The starting design is an 85-residue helical minibinder that lays its first two helices across the strands of its target, a DUF4019 domain-containing protein from Acidobacteriota. All complexes here are computer models, and every binding outcome is predicted from them rather than measured.

Target sequence: MPAGAQTVLDASIEDIDAGRYEKLYQEAADEWRQSATLEQSETTLRTLHEKLGSVRVRDFETAREEQTSTAPIPGHSLIVIYQTSFERGRGMETFTLVEHGGRWYLARYFVSSTALK

Starting binder sequence: SKEFLEFFKVALEQAINMLEENGKPDFFELDRMFDAMVVFAEEYPEFQELFEEFRKLLREKSADNVEGLIEVLKKMLEVADKLEQ

Computed backbone of the complex, before any changes:
């Protein structure tokens, strides 16, 4: 994994776990801010935390580095997947990072879990 | 891993339930789920055609394509069920 991407991923994880959602949003890629408002983002993240609880363990599943002209995000991107144990259930976390101007940014965050049904 | 396939199935079920209950797509949510599909389709080539069909529907962003979205997601779920065996 590119060193700059690892740094951003680690910072994003820390912000999510600490509930620093506005910081996460303001430091995210333009793609995130173009797709959702701060209020939508905070509501989504707070709801995830309410249903799942805090993370107990993250187990790395895979990472996929892409250079494309199309999806998931045009350009240089990295998709990182964890199998995650939360207080109230297990799930899968997907982090999508994008490189712009030699710097990495979190573009998307997705969670699936039986506790969210 | 088996857990990867399991939670991909959970993601498909979440999307189907949302579409069936709401009667309209939440494209913010569907776009985020799409990234997991990219990784999944590369690991399991059986999903490539369905993945491309789903991507096409997402690009259209039509509120009227709920049934098409559900159909593709259900087909993906059927393939995932067969892979678990």
């Amino acid at each position: 994994m590119p060193a700059g991407a690892q740094t951003v991923l680690d910072a994003s994880i820390e912000d999510i776990d600490a509930g620093r959602y506005e910081k996460l949003y303001q430091e995210a890629a333009d793609e995130w801010r173009q797709s959702a408002t701060l209020e939508q983002s905070e509501t989504t993240l707070r709801t995830l935390h309410e249903k799942l609880g805090s993370v107990r363990v993250r187990d790395f599943e895979t990472a996929r580095e892409e250079q494309t002209s199309t999806a998931p995000i045009p350009g240089h991107s990295l998709i990182v997947i964890y199998q995650t144990s939360f207080e109230r259930g297990r799930g899968m976390e997907t982090f999508t990072l994008v490189e712009h101007g030699g710097r990495w940014y979190l573009a998307r965050y997705f969670v699936s879990s039986t506790a969210l049904k | 891993s088996k857990e990867f396939l399991e939670f991909f199935k959970v993601a498909l079920e979440q999307a189907i339930n949302m579409l069936e209950e709401n009667g309209k797509p939440d494209f913010f949510e569907l776009d985020r789920m799409f990234d997991a599909m990219v990784v999944f389709a590369e690991e399991y080539p059986e999903f490539q055609e369905l993945f491309e069909e789903f991507r096409k529907l997402l690009r259209e962003k039509s509120a009227d394509n709920v049934e098409g979205l559900i159909e593709v997601l259900k087909k993906m779920l059927e393939v995932a069920d067969k892979l678990e065996q």

On helix 1, binder F4 and F7 sit against target M92, with F4 also reaching target I81 and A11 meeting target F110. On helix 2, binder V38 and V39 cover target I79, while binder D35 forms a hydrogen bond with target T96 and a salt bridge with target R108. Binder S1 hydrogen-bonds to target E61. This design is the current lead at the outset.

Trial 1 combines S1D, F4L, R32Y and E42S, and computed binding holds about level, so the current lead stays. Binder D1 trades hydrogen bonds to target E61 for a like-charge approach, L4 no longer reaches target I81, and S42 gives up a salt bridge to target R64. Binder Y32 leaves target Y109 and F110 but picks up I73, T96 and A107, which may offset the losses.

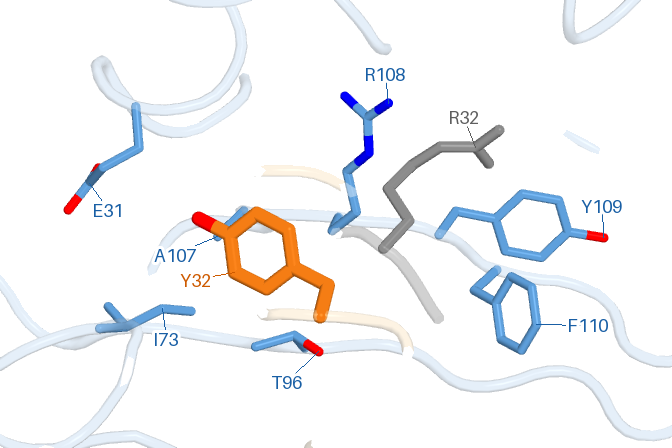
R32Y near target I73, T96, R108 and F110, with the old side chain gray, the new one orange and target residues blue. Throughout, dashed lines are the polar contacts of just the one model drawn; the discussion ignores those that don't recur across predictions.

Trial 2 makes A11L, Q14S, F34I and A36G, and the predicted effect is negative. The shorter binder S14 loses a hydrogen bond to the backbone of target S113, I34 loses target P72, and L11, despite its size, only grazes target F110. Glycine at binder position 36 may also loosen helix 2, though the causes cannot be separated.

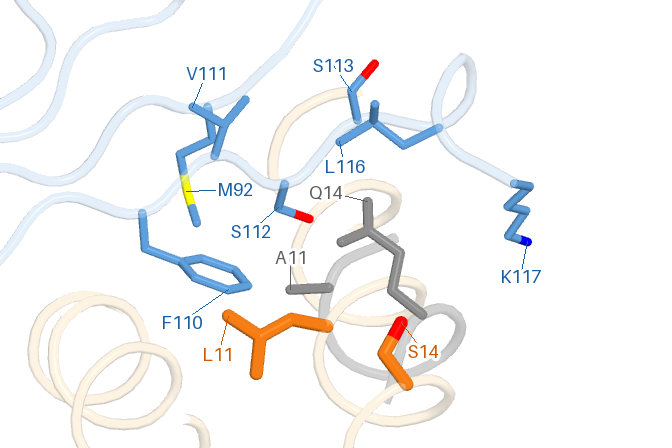
Q14S and A11L with target M92, F110, S112 and S113.

With E29W and E42Y in trial 3, computed binding is essentially unchanged. Binder W29 rests on target F110, which the glutamate hardly reached, while Y42 lies along target R64 and E66 without the former salt bridge. The aromatic contacts bring no net gain, and neither mutation is kept.

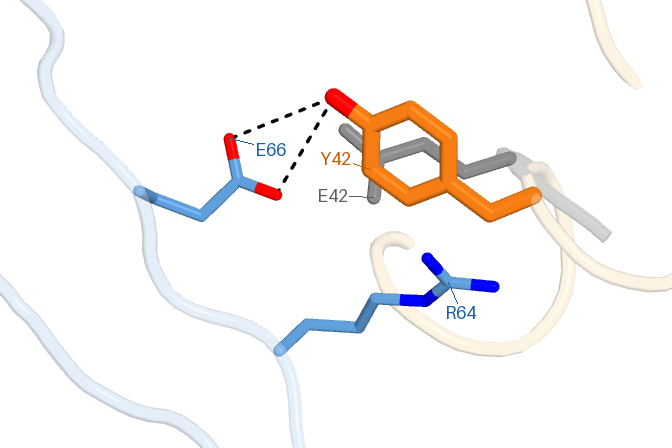
E42Y beside target R64 and E66.

Trial 4 pairs F7H with V10Y, and computed binding goes down. Binder H7 hydrogen-bonds to the backbone of target R90 and T114 but loses M92. Binder Y10 shifts from target S112 and S113 toward L116 and K117. The new polar bonds may be a poor exchange for a phenyl ring against methionine.

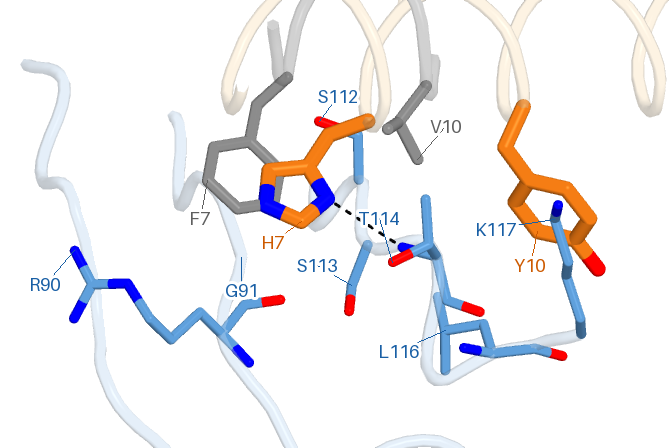
F7H and V10Y with target R90, S113, T114 and K117.

In trial 5, F7Y and V10N have a negative predicted effect. Binder Y7 keeps target M92 and hydrogen-bonds to the backbone of target G91, while N10 retains only target T114. Neither now lies against target S113, which suggests that this patch suits the original nonpolar pair better.

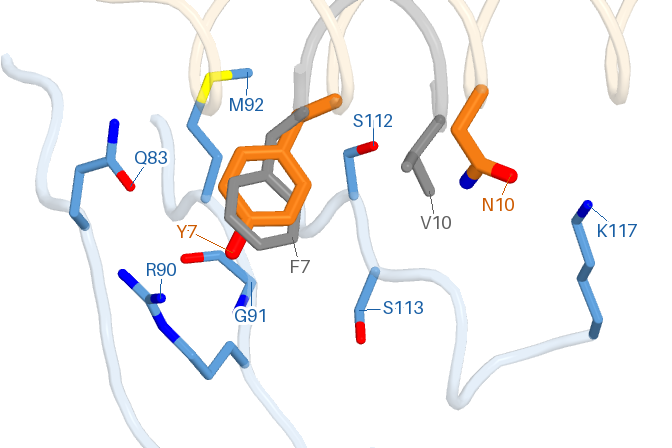
F7Y and V10N with target Q83, G91, M92 and S113.

Trial 6 introduces S1K, E3T, F34Y and R55L, and computed binding falls. Binder K1 leaves target E61 for a salt bridge with target D59, while T3 loses the bridge to target R90 and most of its contact with Q83. Binder Y34 still meets target P72 and L55 stays peripheral, so the rearranged N-terminus is a plausible cause.

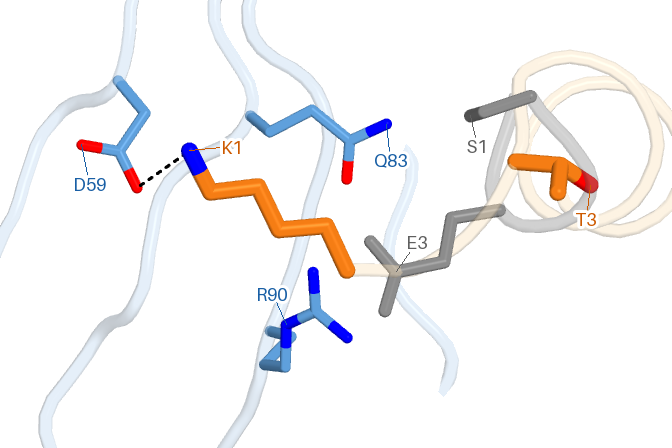
S1K and E3T near target D59, Q83 and R90, with the old binder laid onto the new pose.

Trial 7 tests E42K alone, and the predicted effect is neutral. Binder E42 pairs with target R64 but sits near the like charge of target E66; lysine pairs with E66 instead. With both charges on offer, this part of the target seems to have little preference. The starting design remains the current lead.

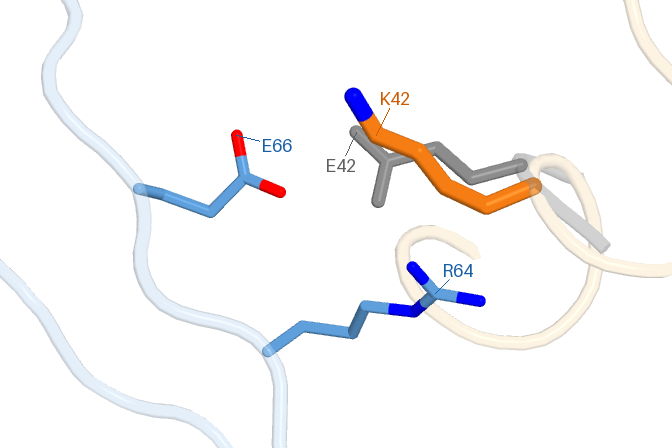
E42K with target R64 and E66.

Trial 8 tests E3R alone, and computed binding goes up. Binder E3 touches target Q83 and forms a salt bridge with target R90, whereas R3 lies against R90 despite their shared charge. Arginines can stack, but a few contacts are also lost elsewhere, and the contacts do not really explain the gain. E3R enters the current lead.

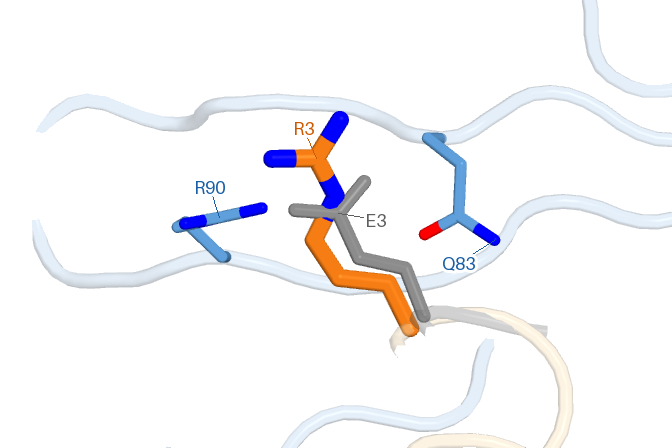
E3R beside target Q83 and R90.

For trial 9, which adds E29Y, E42G, E43Q and R59V, the predicted effect is positive. Binder Y29 puts a ring instead of a carboxylate against target F110, Q43 removes a negative charge near target E61, and V59 on helix 3 gains contact with target A71. Together these may outweigh the salt bridge to target R64 that G42 gives up. All four are carried forward, with no way to credit any one.

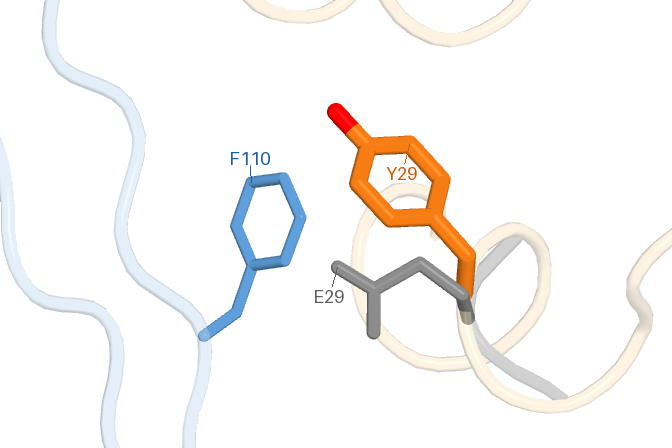
E29Y next to target F110.

Trial 10 makes M33L and A36V on helix 2, and computed binding rises. Binder L33 lets go of target F110, while V36 reaches it and keeps the alanine's contact with target T94. Binder D31 also gains a salt bridge to target R108. Valine plausibly fills the space over the strands better, though it is not tested alone. Both mutations join the current lead.

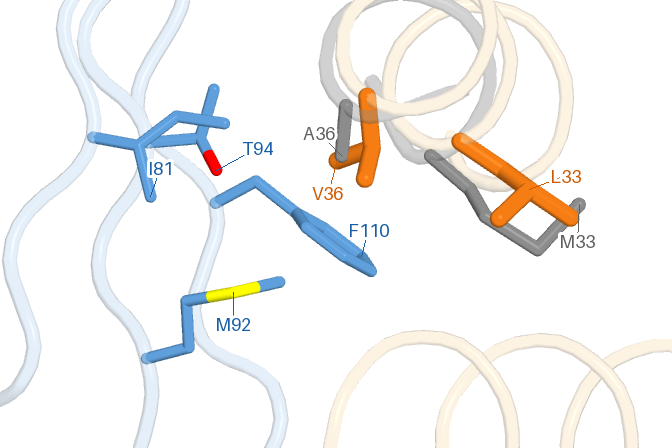
A36V and M33L with target I81, M92, T94 and F110.

L77I, in trial 11, leaves computed binding about where it was. This binder position is on helix 4, and neither side chain makes lasting contact with the target. The mutation is not kept.

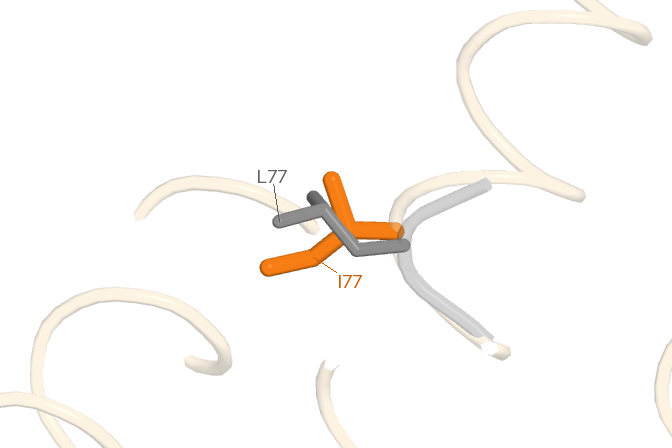
L77I, with no target residue close enough to be drawn.

Trial 12 combines V38T and K61R, with a neutral predicted effect. Binder T38, similar in shape to valine, keeps the contacts with target E66 and I79, and R61 in a binder loop only brushes target P72. The current lead is unchanged.

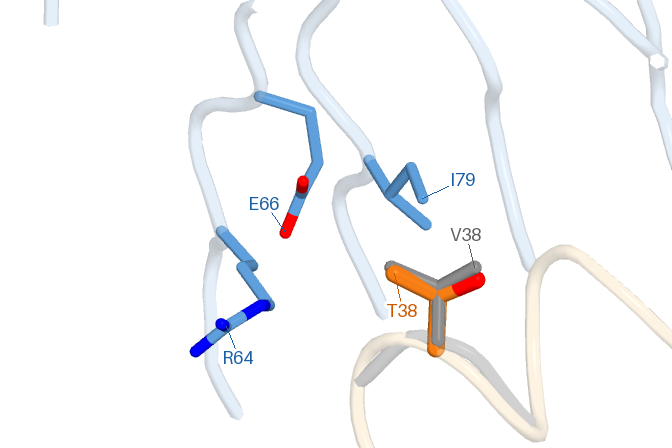
V38T near target R64, E66 and I79.

Trial 13 brings F7Y and R32G, and computed binding goes down. Binder Y7 gains target Q83 but no longer nestles against S112 and S113. Binder G32 loses the hydrogen bond to target S35 and nearly all contact with R108 and F110, and the salt bridge from binder D31 disappears too. Either mutation could be responsible.

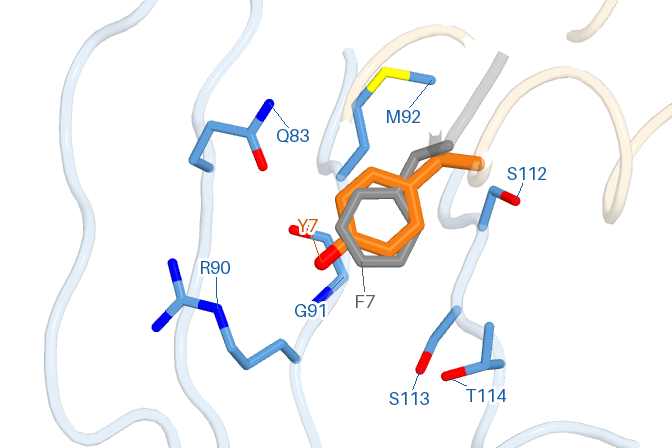
F7Y among target Q83, R90, M92, S112 and S113.

In trial 14, F4Q, F28Q, V39H and R55A have a strongly negative predicted effect. Binder Q4 loses target I81 and M92, Q28 loses target A36, and H39 loses target R64 and I79. Each makes a new hydrogen bond, to target E61, S35 and T62 respectively, but these apparently cannot replace the nonpolar coverage. Binder R55 has little contact to lose.

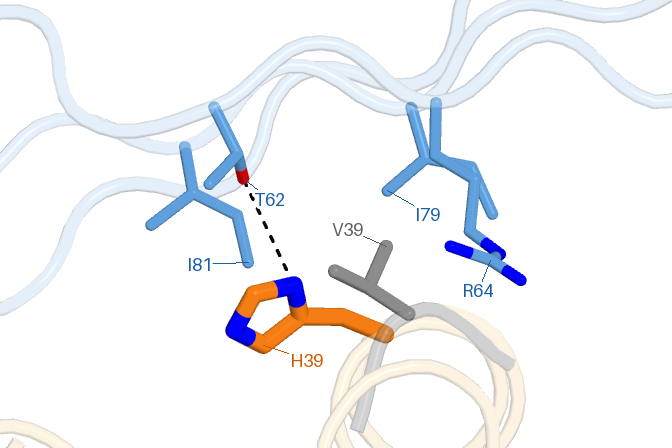
V39H with target T62, R64, I79 and I81.

Trial 15 makes F4Y, F28Q, G42M and V59Y, and computed binding drops. Binder Y4 keeps the phenylalanine's partners, M42 gains target R64, and Y59 adds target P72. Binder Q28, however, swaps the ring's contact with target S35 and A36 for a hydrogen bond to the S35 backbone. That loss, or a hydroxyl near target I81 and M92, may outweigh the additions.

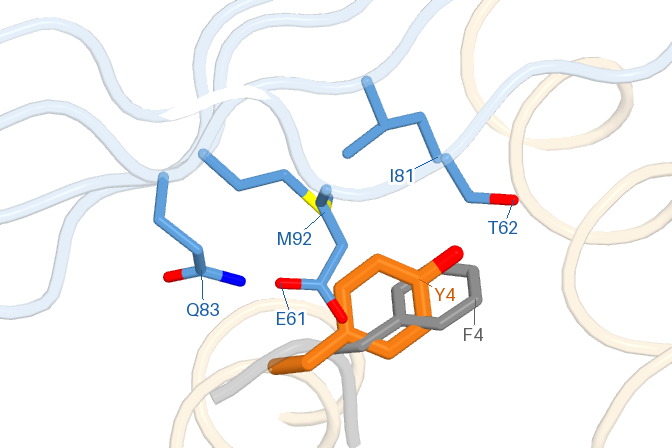
F4Y near target E61, I81 and M92.

With S1Y, F28S, F34W and V36Q in trial 16, computed binding goes down sharply. Binder Y1 and S28 both lose their hold on the target, while W34 stays on target P72. Binder Q36 leaves target T94 and hydrogen-bonds to target S112, placing an amide beside the nonpolar M92 and F110, where shedding its water is probably costly.

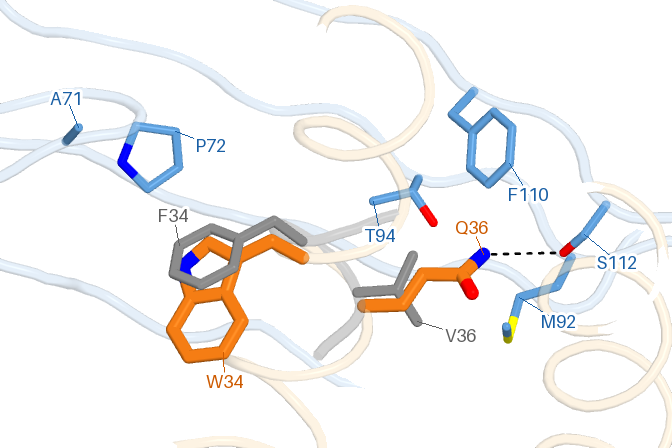
V36Q and F34W with target P72, M92, T94, F110 and S112.

Trial 17 combines N17D, F28V, R32M and L77V, and the predicted effect is neutral, so none is kept. Binder M32 loses the hydrogen bond to target S35 but still lies along R108 and F110, suggesting that length matters more here than charge. Binder V28 only skims target S35, so a ring at that position appears dispensable in this combination. Binder positions 17 and 77 stay off the interface.

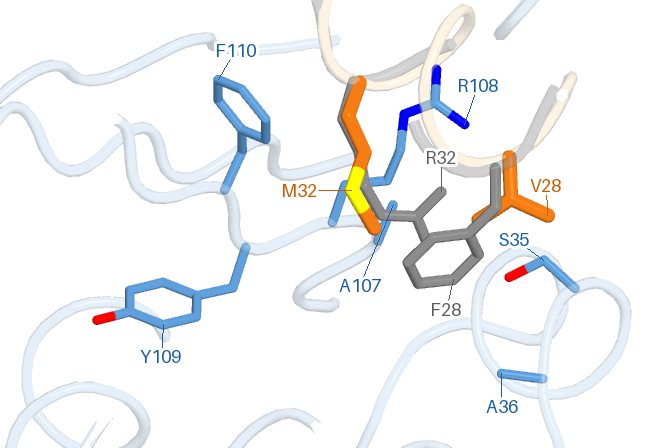
R32M and F28V with target S35, A36, R108 and F110.

The best design overall is the lead from trial 10, carrying E3R, E29Y, M33L, A36V, E42G, E43Q and R59V. Its computed binding is far above that of the starting design, and its interface is predicted with confidence.

Final binder sequence: SKRFLEFFKVALEQAINMLEENGKPDFFYLDRLFDVMVVFAGQYPEFQELFEEFRKLLVEKSADNVEGLIEVLKKMLEVADKLEQ

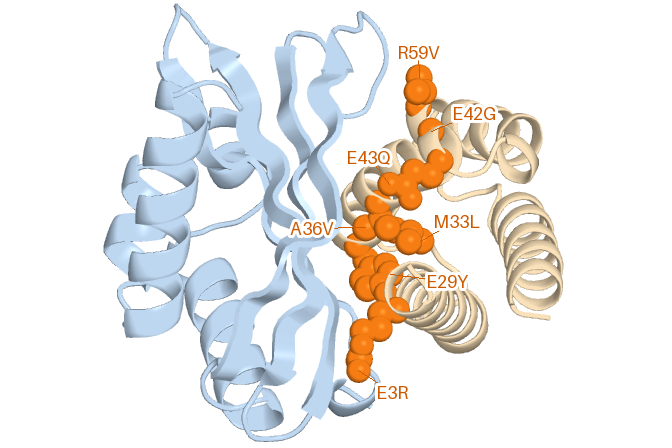
The whole final complex, with the target pale blue, the binder pale orange and side chains that differ from the start as orange spheres.

The predictions favor a binder that covers target I79, I81, M92 and F110 with nonpolar side chains: phenylalanine at binder positions 4 and 7, valine at 36 and 39, and the small A11 and aromatic Y29 beside target F110. Around this core, they favor a hydrophobic residue at binder position 28, a long side chain at 32 and arginine at 3. Binder D31 and D35 pair with target R108, though neither is varied. Positions 38 and 42 are more forgiving, accepting threonine and either charge respectively.

The predictions disfavor designs with polar replacements at binder positions 4, 7, 28, 36 or 39, even when these add hydrogen bonds, and designs with glycine at 32 or 36. Of the gains, only E3R is isolated, so most of these preferences are inferred from grouped mutations. Taken together, they favor keeping the target's nonpolar strand surface covered over trading that coverage for polar contacts.